The starting design was a nanobody directed at TsaB, a tRNA threonylcarbamoyladenosine biosynthesis protein from Aquisalimonas.

Target sequence: MLALDAVTDACSVAVHDGDRVFCRFAVMPRQHAARMLPLIDEVLEEAGLVAADLGAVAWGHGPGAFTGVRIAAGVVQGIAWSRELPVVGVSTLAALAQGAYRRHGVRTVWSALDARMGEVYWGGYVLEEGADVMVAAVPDCVGDPAQVPVSRALADAAGIGTGWQAYRQALTERVGSPALVDGEALPDARDMLPLARHALRAGQWTTARDAAPVYLRDRVTG

Starting nanobody: DVQLVESGGGLVQAGGSLRLSCAASGFNSYIFIEYWGRQAPGKGREWVSGIIPPLNFTNYASSVKGRFTISRDNAKNTLYLQMNNLKPEDTALYYCATLAVPVDNYDGVYDYWGQGTQVTVSS

In silico complex, binder last:
């Protein structure tokens, strides 16, 4: 399985060969277009694989930057089309929560990304025991940091993502002061792998043929 | 701006061959994907074949696999589609396209198309 993300300033790719994970993660604003395919080639080479060996593709489908989502979708379609590979869109906020579980062992997460314009992308995540994946307890939304949805299930949640850096006071007043806050955390494609494998086992996937091959705001050439 | 110009279309009998060319000019962009699409009269656009040069990867629609071959000449900045054993159902306007980001304007992701070249396969 290949996973890729370009929804934030980070560009990341990861491949799981059945035993091991090979990954690249870098903060590279405005370089996702130039860097994503070389990064995919690097992880495939390190794994001893070629793109034709892939059995599924996962991607960060948002919430986040429009341009990054379009780049990722285009690459996913280019790889998955002819083989009708399973394609799994992964929430960017779920990937943040999964990363916090991997790094810190936290079991509940308020994921927040800075949505600009005084808004935050917001979601509440809890670990599903046994599967060891973060699942939504509060669905992904966008809104005013002072008015975000709350839940008692997340009373002890860690605060993860750039929304906590941008709106810390408003979020703290809204949901309390988490014992752990990481306002610099970005989504990582390696954390999409366990989420996507869980979705595949549950039959929750699409083909590249079910999506438009192009996210357009362009014109006919010439 | 990017310009894509297709050529090599025409009228051919069933079982015949054609080679389409797509010349690209004005490129100052990071190109992700290059592909051939087609549109038959009264039908939607269909993906025919694509190439991802950095991954050394090509793909084909099931309807053309084994009959069509996509290739690229990097020195000429030209995309090719070799079409063999043509069938009447291959009759369409064939266009090349790219998904690209301008080097000097990263805020846009653009899908550039040519105007197309007509392929007509008589029975």

The nanobody sat across a mostly helical surface. In CDR2, Ile52, Pro54, Leu55 and Phe57 covered a hydrophobic patch around target Leu37 and Ile79. CDR1 lay against target Ala33, Ile71 and Gly78, CDR3 reached target Arg30 and Arg70, and framework residues Trp47 and Asn59 met target Trp81 and Ser82.

All structures and binding outcomes here were computed, with no affinity measurements behind them. Each design was made from and compared with the template, the best design up to that point.

## Design 1: four positions

F32W/F57M/D107Y/Y112H made predicted binding far weaker. In the template, Phe32 touched target Ala33, Leu37 and Ile71, and Phe57 met target Ala51, Ala52 and Ile79, while Asp107 and Tyr112 made little or no contact. The variant could not be placed reliably. The larger tryptophan may have crowded its site, but no single substitution could be blamed.

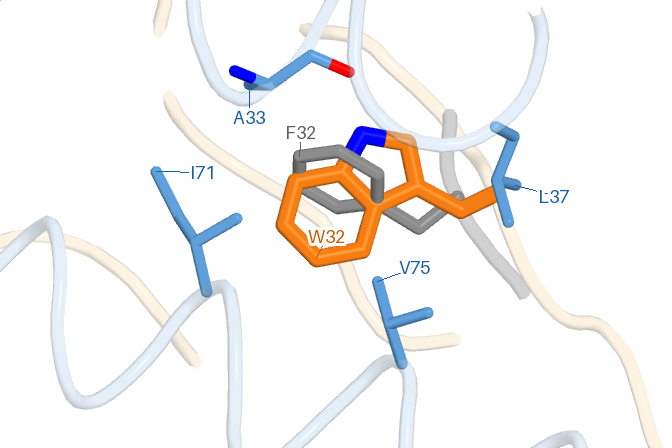
F32W near target Ala33, Leu37 and Ile71, with the old side chain gray, the new one orange and target residues blue. Dashes in these pictures mark polar contacts in a single prediction; the discussion ignores those that don't recur across predictions.

## Design 2: position 33

I33Q left computed binding about level, and Ile33 stayed. Isoleucine had rested against target Gly78, whereas glutamine only grazed target Gly74, Gln77 and Gly78. A new contact between binder Val101 and target Ile71 may have offset the looser fit.

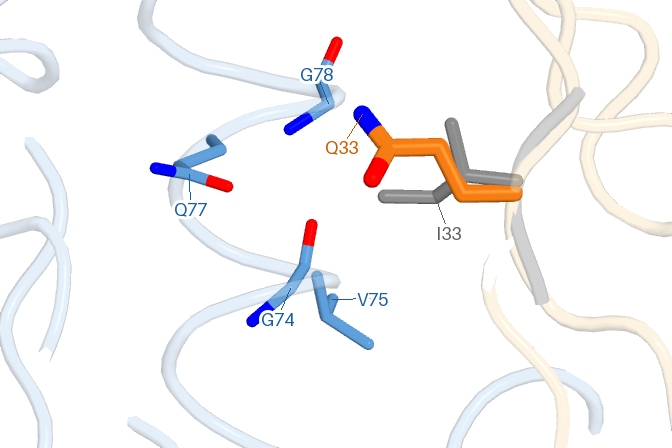
I33Q beside target Gly74, Gln77 and Gly78.

## Design 3: position 55

With L55E, the nanobody was expected to be a far weaker binder. Leu55 had nestled among target Leu37, Ile40, Asp41 and Ile79. Glutamate gave no dependable pose, probably because it brought a negative charge into a greasy site beside an aspartate.

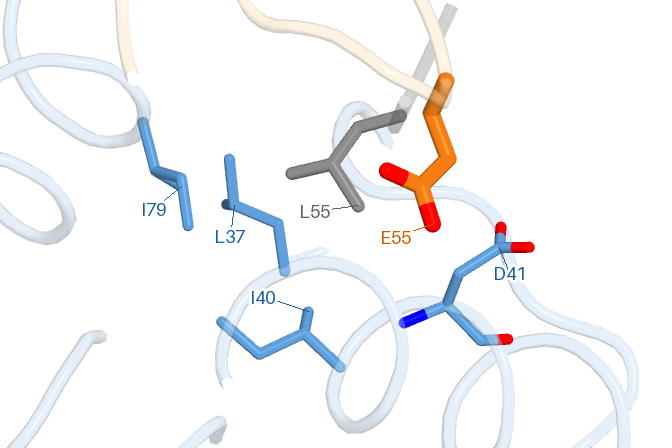
L55E laid onto the template's pose, with target Leu37, Ile40, Asp41 and Ile79.

## Design 4: CDR1 and CDR3

Computed binding went down sharply with Y30Q/V101L/Y106Q/D107E. Binder Tyr30 and Val101 had both touched target Ala33, Tyr106 had leaned on target Arg30, and Asp107 had brushed target Thr67. Losing two aromatic rings may have mattered, but the new placement was too uncertain to tell.

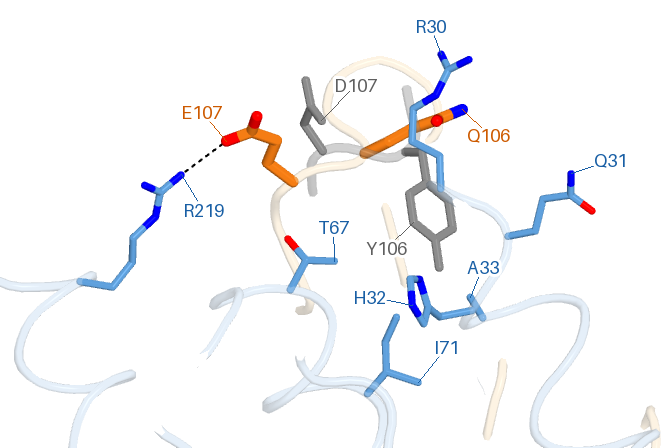
Y106Q/D107E near target Arg30, Ala33 and Thr67.

## Design 5: position 59

N59T was inferior by the score. Framework Asn59 had lain against target Ser82, and the variant had no trustworthy pose. Threonine is also polar, but its shorter, branched side chain may not have reached as well.

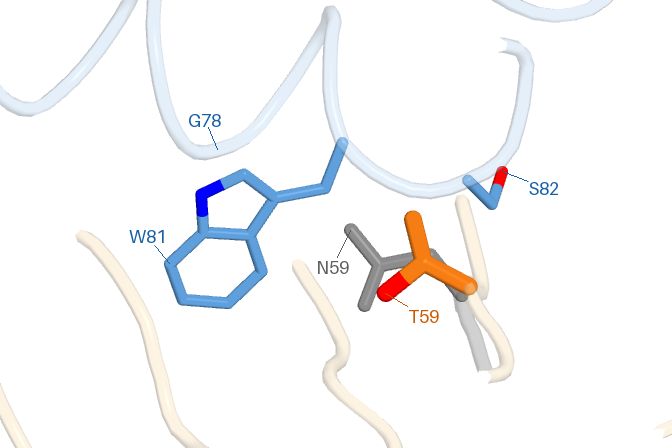
N59T with target Gly78, Trp81 and Ser82.

## Design 6: position 57

Predicted binding was far weaker after F57S. The phenyl ring had covered target Ala51, Ala52 and Ile79. A small, polar serine presumably left this hydrophobic surface bare, and no convincing complex emerged.

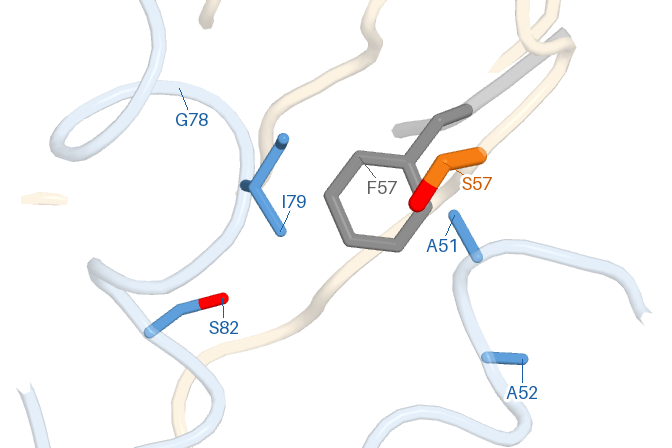
F57S beside target Ala51, Ala52 and Ile79.

## Design 7: position 99

L99N sent computed binding down. Leu99 had only skimmed target Gly74, yet the asparagine variant could not be positioned with confidence. So slight a contact did not explain the loss.

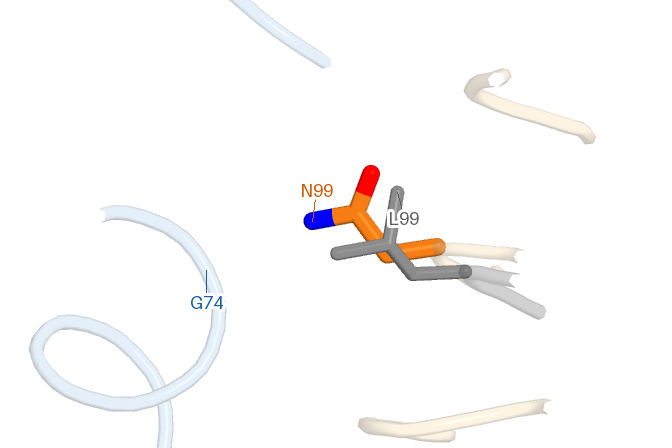
L99N next to target Gly74.

## Design 8: CDR2 and CDR3

I52W/L55I/Y106N/Y110R was far inferior by the score. Ile52 and Leu55 had shared target Leu37 and Ile79, Tyr106 had met target Arg30, and Tyr110 had no regular partner. Added bulk and altered branching may have spoiled the CDR2 fit, though the unreliable pose left the cause open.

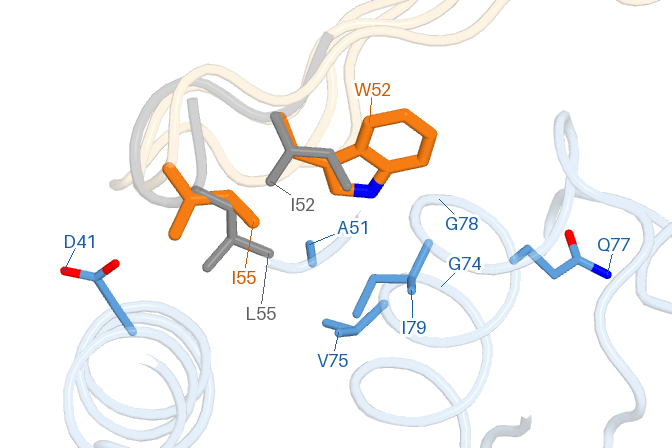
I52W/L55I laid onto the template's pose, near target Asp41, Gly78 and Ile79.

## Design 9: position 109

V109A made predicted binding stronger, and this design became the template. Valine had touched target Arg70 and Ile71 and formed a backbone hydrogen bond to Arg70. Alanine kept only the packing against Arg70, but the pose shifted: binder Leu99 now met target Arg70, Val101 reached target Ile71, and the Gly108 backbone hydrogen-bonded to target Thr67. The smaller side chain apparently let the rest of CDR3 settle in.

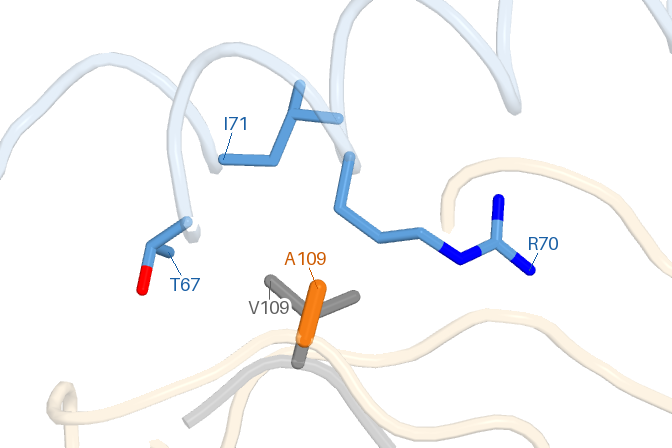
V109A with target Thr67, Arg70 and Ile71.

## Design 10: position 108

The G108L design was expected to be a weaker binder. The backbone hydrogen bond to target Thr67 survived, so the contacts gave no explanation. Glycine may have allowed a loop shape that leucine strained.

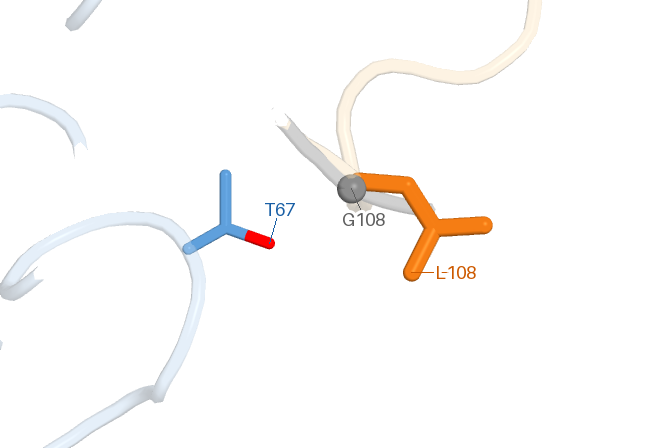
G108L beside target Thr67.

## Design 11: position 106

Computed binding went down with Y106K. Tyrosine had rested against target Arg30, whereas lysine found no lasting partner. Repulsion between the two positive side chains was a plausible cause.

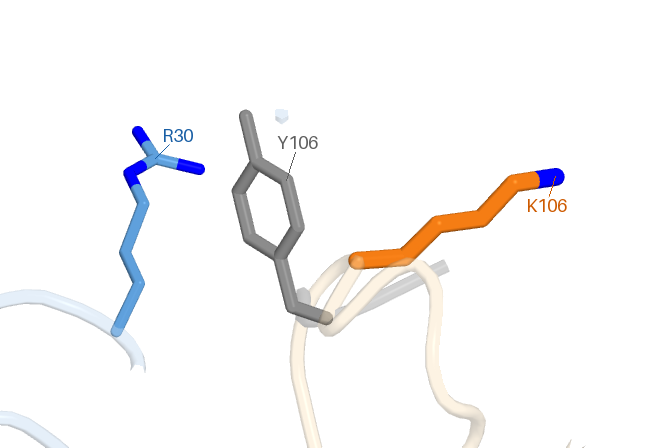
Y106K near target Arg30.

## Design 12: position 54

P54T was superior by the score and joined V109A in the template. Proline had touched target Leu37; threonine kept that contact and added target Pro38. The gain probably came from wider coverage of this helix, or from a less constrained CDR2 backbone.

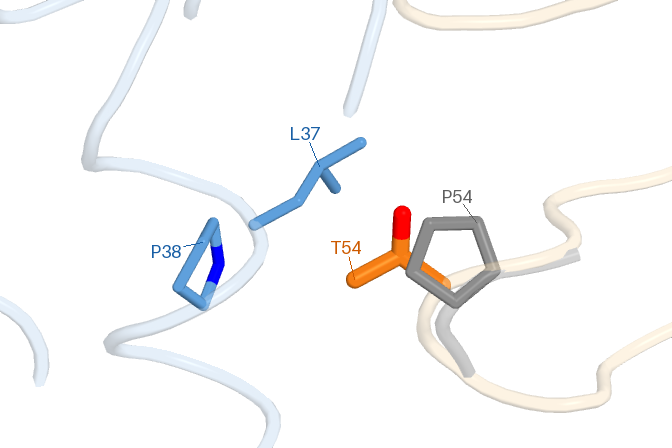
P54T with target Leu37 and Pro38.

## Design 13: position 110

Predicted binding was essentially unchanged by Y110E, which was not kept. Both residues only grazed target Arg70, so the added charge produced no salt bridge. Binder Tyr106 rearranged, giving up target Gln31 for Thr67 and Ile71, with no evident net benefit.

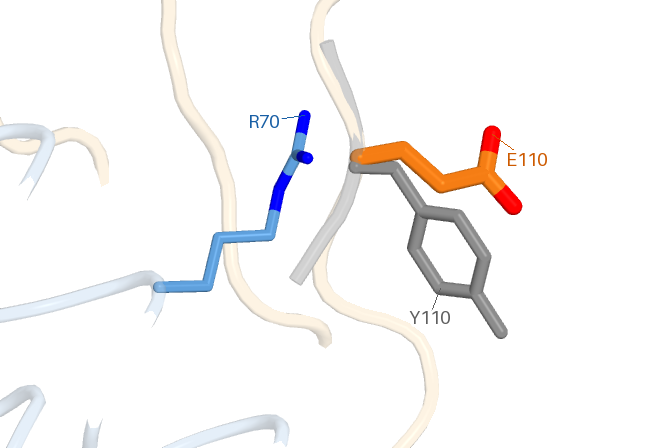
Y110E near target Arg70.

## Design 14: position 106

Y106A came out about even by the score, and the template kept tyrosine. That side chain had touched target Arg30, Gln31 and Ala33 and hydrogen-bonded to the target backbone from Gln31 to Ala33. Alanine retained only the Arg30 contact. Tyrosine's many contacts thus seemed dispensable, suggesting that lysine had suffered from its charge more than from the missing ring.

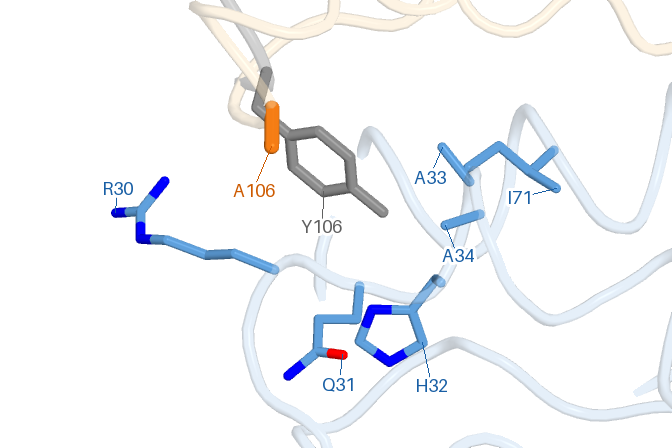
Y106A beside target Arg30, Gln31, His32 and Ala33.

## Design 15: four positions

Computed binding went up with F32I/I33Q/F57M/D107E, and all four entered the template. Ile32 held on to target Ala33 and Ile71 while trading Leu37 for Gly74. Where Ile33 had lain along target Gly74, Val75 and Gly78, Gln33 hydrogen-bonded to the Gly74 backbone and to target Gln77. Met57 kept only target Ile79. Glu107 preserved a backbone hydrogen bond to target Thr67 but lost aspartate's salt bridge with target Arg30.

The new hydrogen bonds may have helped, but I33Q alone had been neutral on an earlier template, so the credit belonged to the combination.

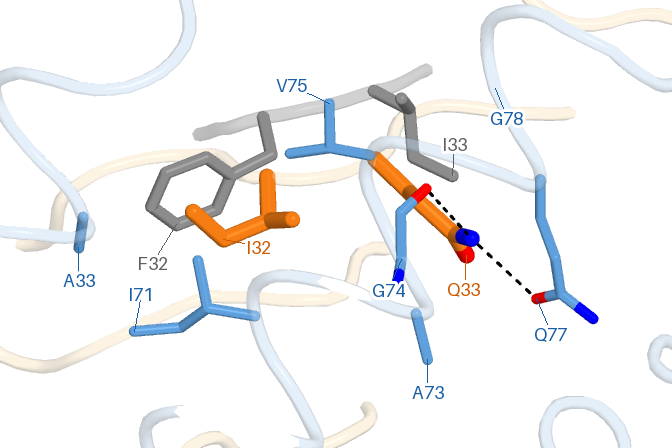
F32I/I33Q with target Ala33, Ile71, Gly74 and Gln77.

## Design 16: position 107

The reversal E107D made no appreciable difference to predicted binding, and Glu107 stayed. Either residue bonded to target Thr67 through its own backbone, which probably made side-chain length unimportant. D107E was therefore unlikely to have driven the preceding gain.

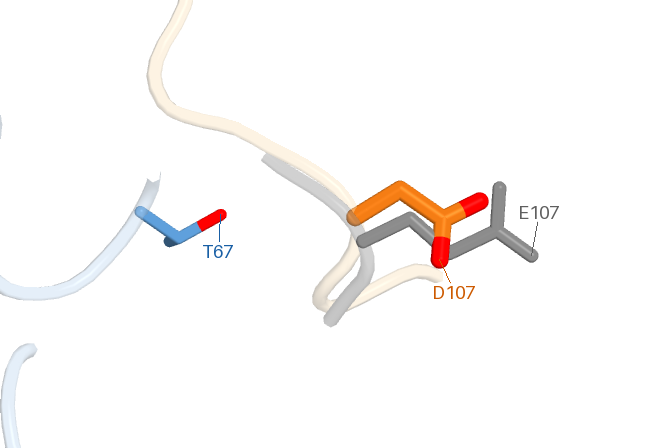
E107D next to target Thr67.

## Design 17: position 106

With Y106L, computed binding held steady, and the template was retained. Leucine still met target Arg30 but lost the contact with target Ala33 and the hydrogen bonds to the target backbone at His32 and Ala33. As with alanine, an uncharged replacement was tolerated.

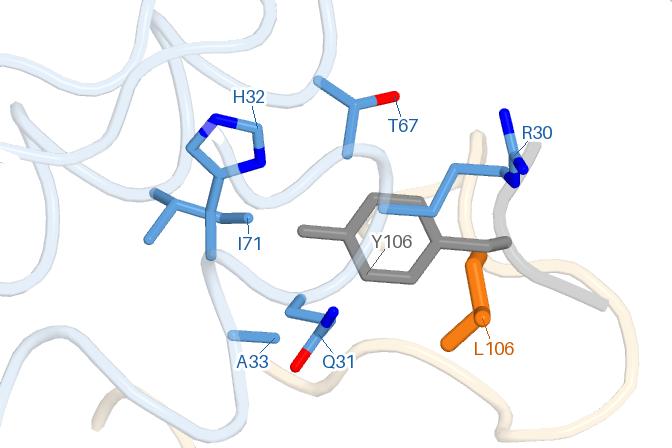
Y106L near target Arg30, His32 and Ala33.

## The final design and what the target favored

Design 15 was the best overall, carrying F32I/I33Q/P54T/F57M/D107E/V109A. It was expected to be a far stronger binder than the start, and its interface was modelled with moderate confidence.

Final nanobody: DVQLVESGGGLVQAGGSLRLSCAASGFNSYIIQEYWGRQAPGKGREWVSGIIPTLNMTNYASSVKGRFTISRDNAKNTLYLQMNNLKPEDTALYYCATLAVPVDNYEGAYDYWGQGTQVTVSS

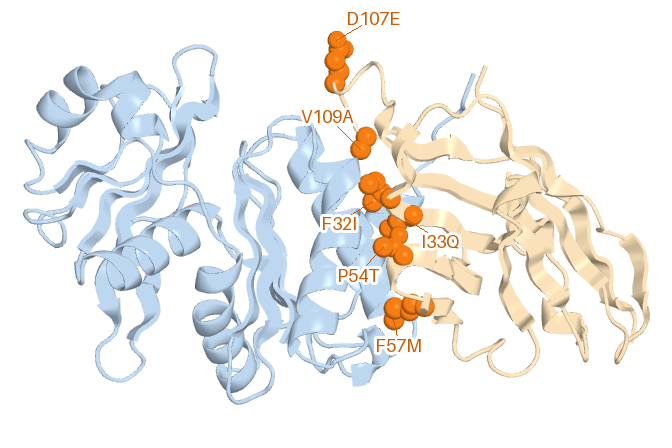
The final complex, with the target pale blue, the binder pale orange and side chains that differ from the start as orange spheres.

The predictions favored hydrophobic cover for the patch around target Leu37 and Ile79, supplied by binder Ile52, Leu55 and either phenylalanine or methionine at 57, with Thr54 extending to target Pro38. In CDR1, they favored a combination that included a compact hydrophobe at 32 and a hydrogen-bonding glutamine at 33. At framework position 59, asparagine, which finally bonded to target Gly78 and Ser82, was preferred to threonine.

In CDR3, they favored small residues at 108 and 109 near target Thr67 and Arg70, and leucine over asparagine at 99. Binder Asp111 also formed a salt bridge with target Arg70, though its contribution was untested. Binder positions 106, 107 and 110 tolerated some change. The substitutions to avoid, by these predictions, were a negative charge at 55, a small polar residue at 57, a bulky one at 108, and lysine at 106 beside target Arg30.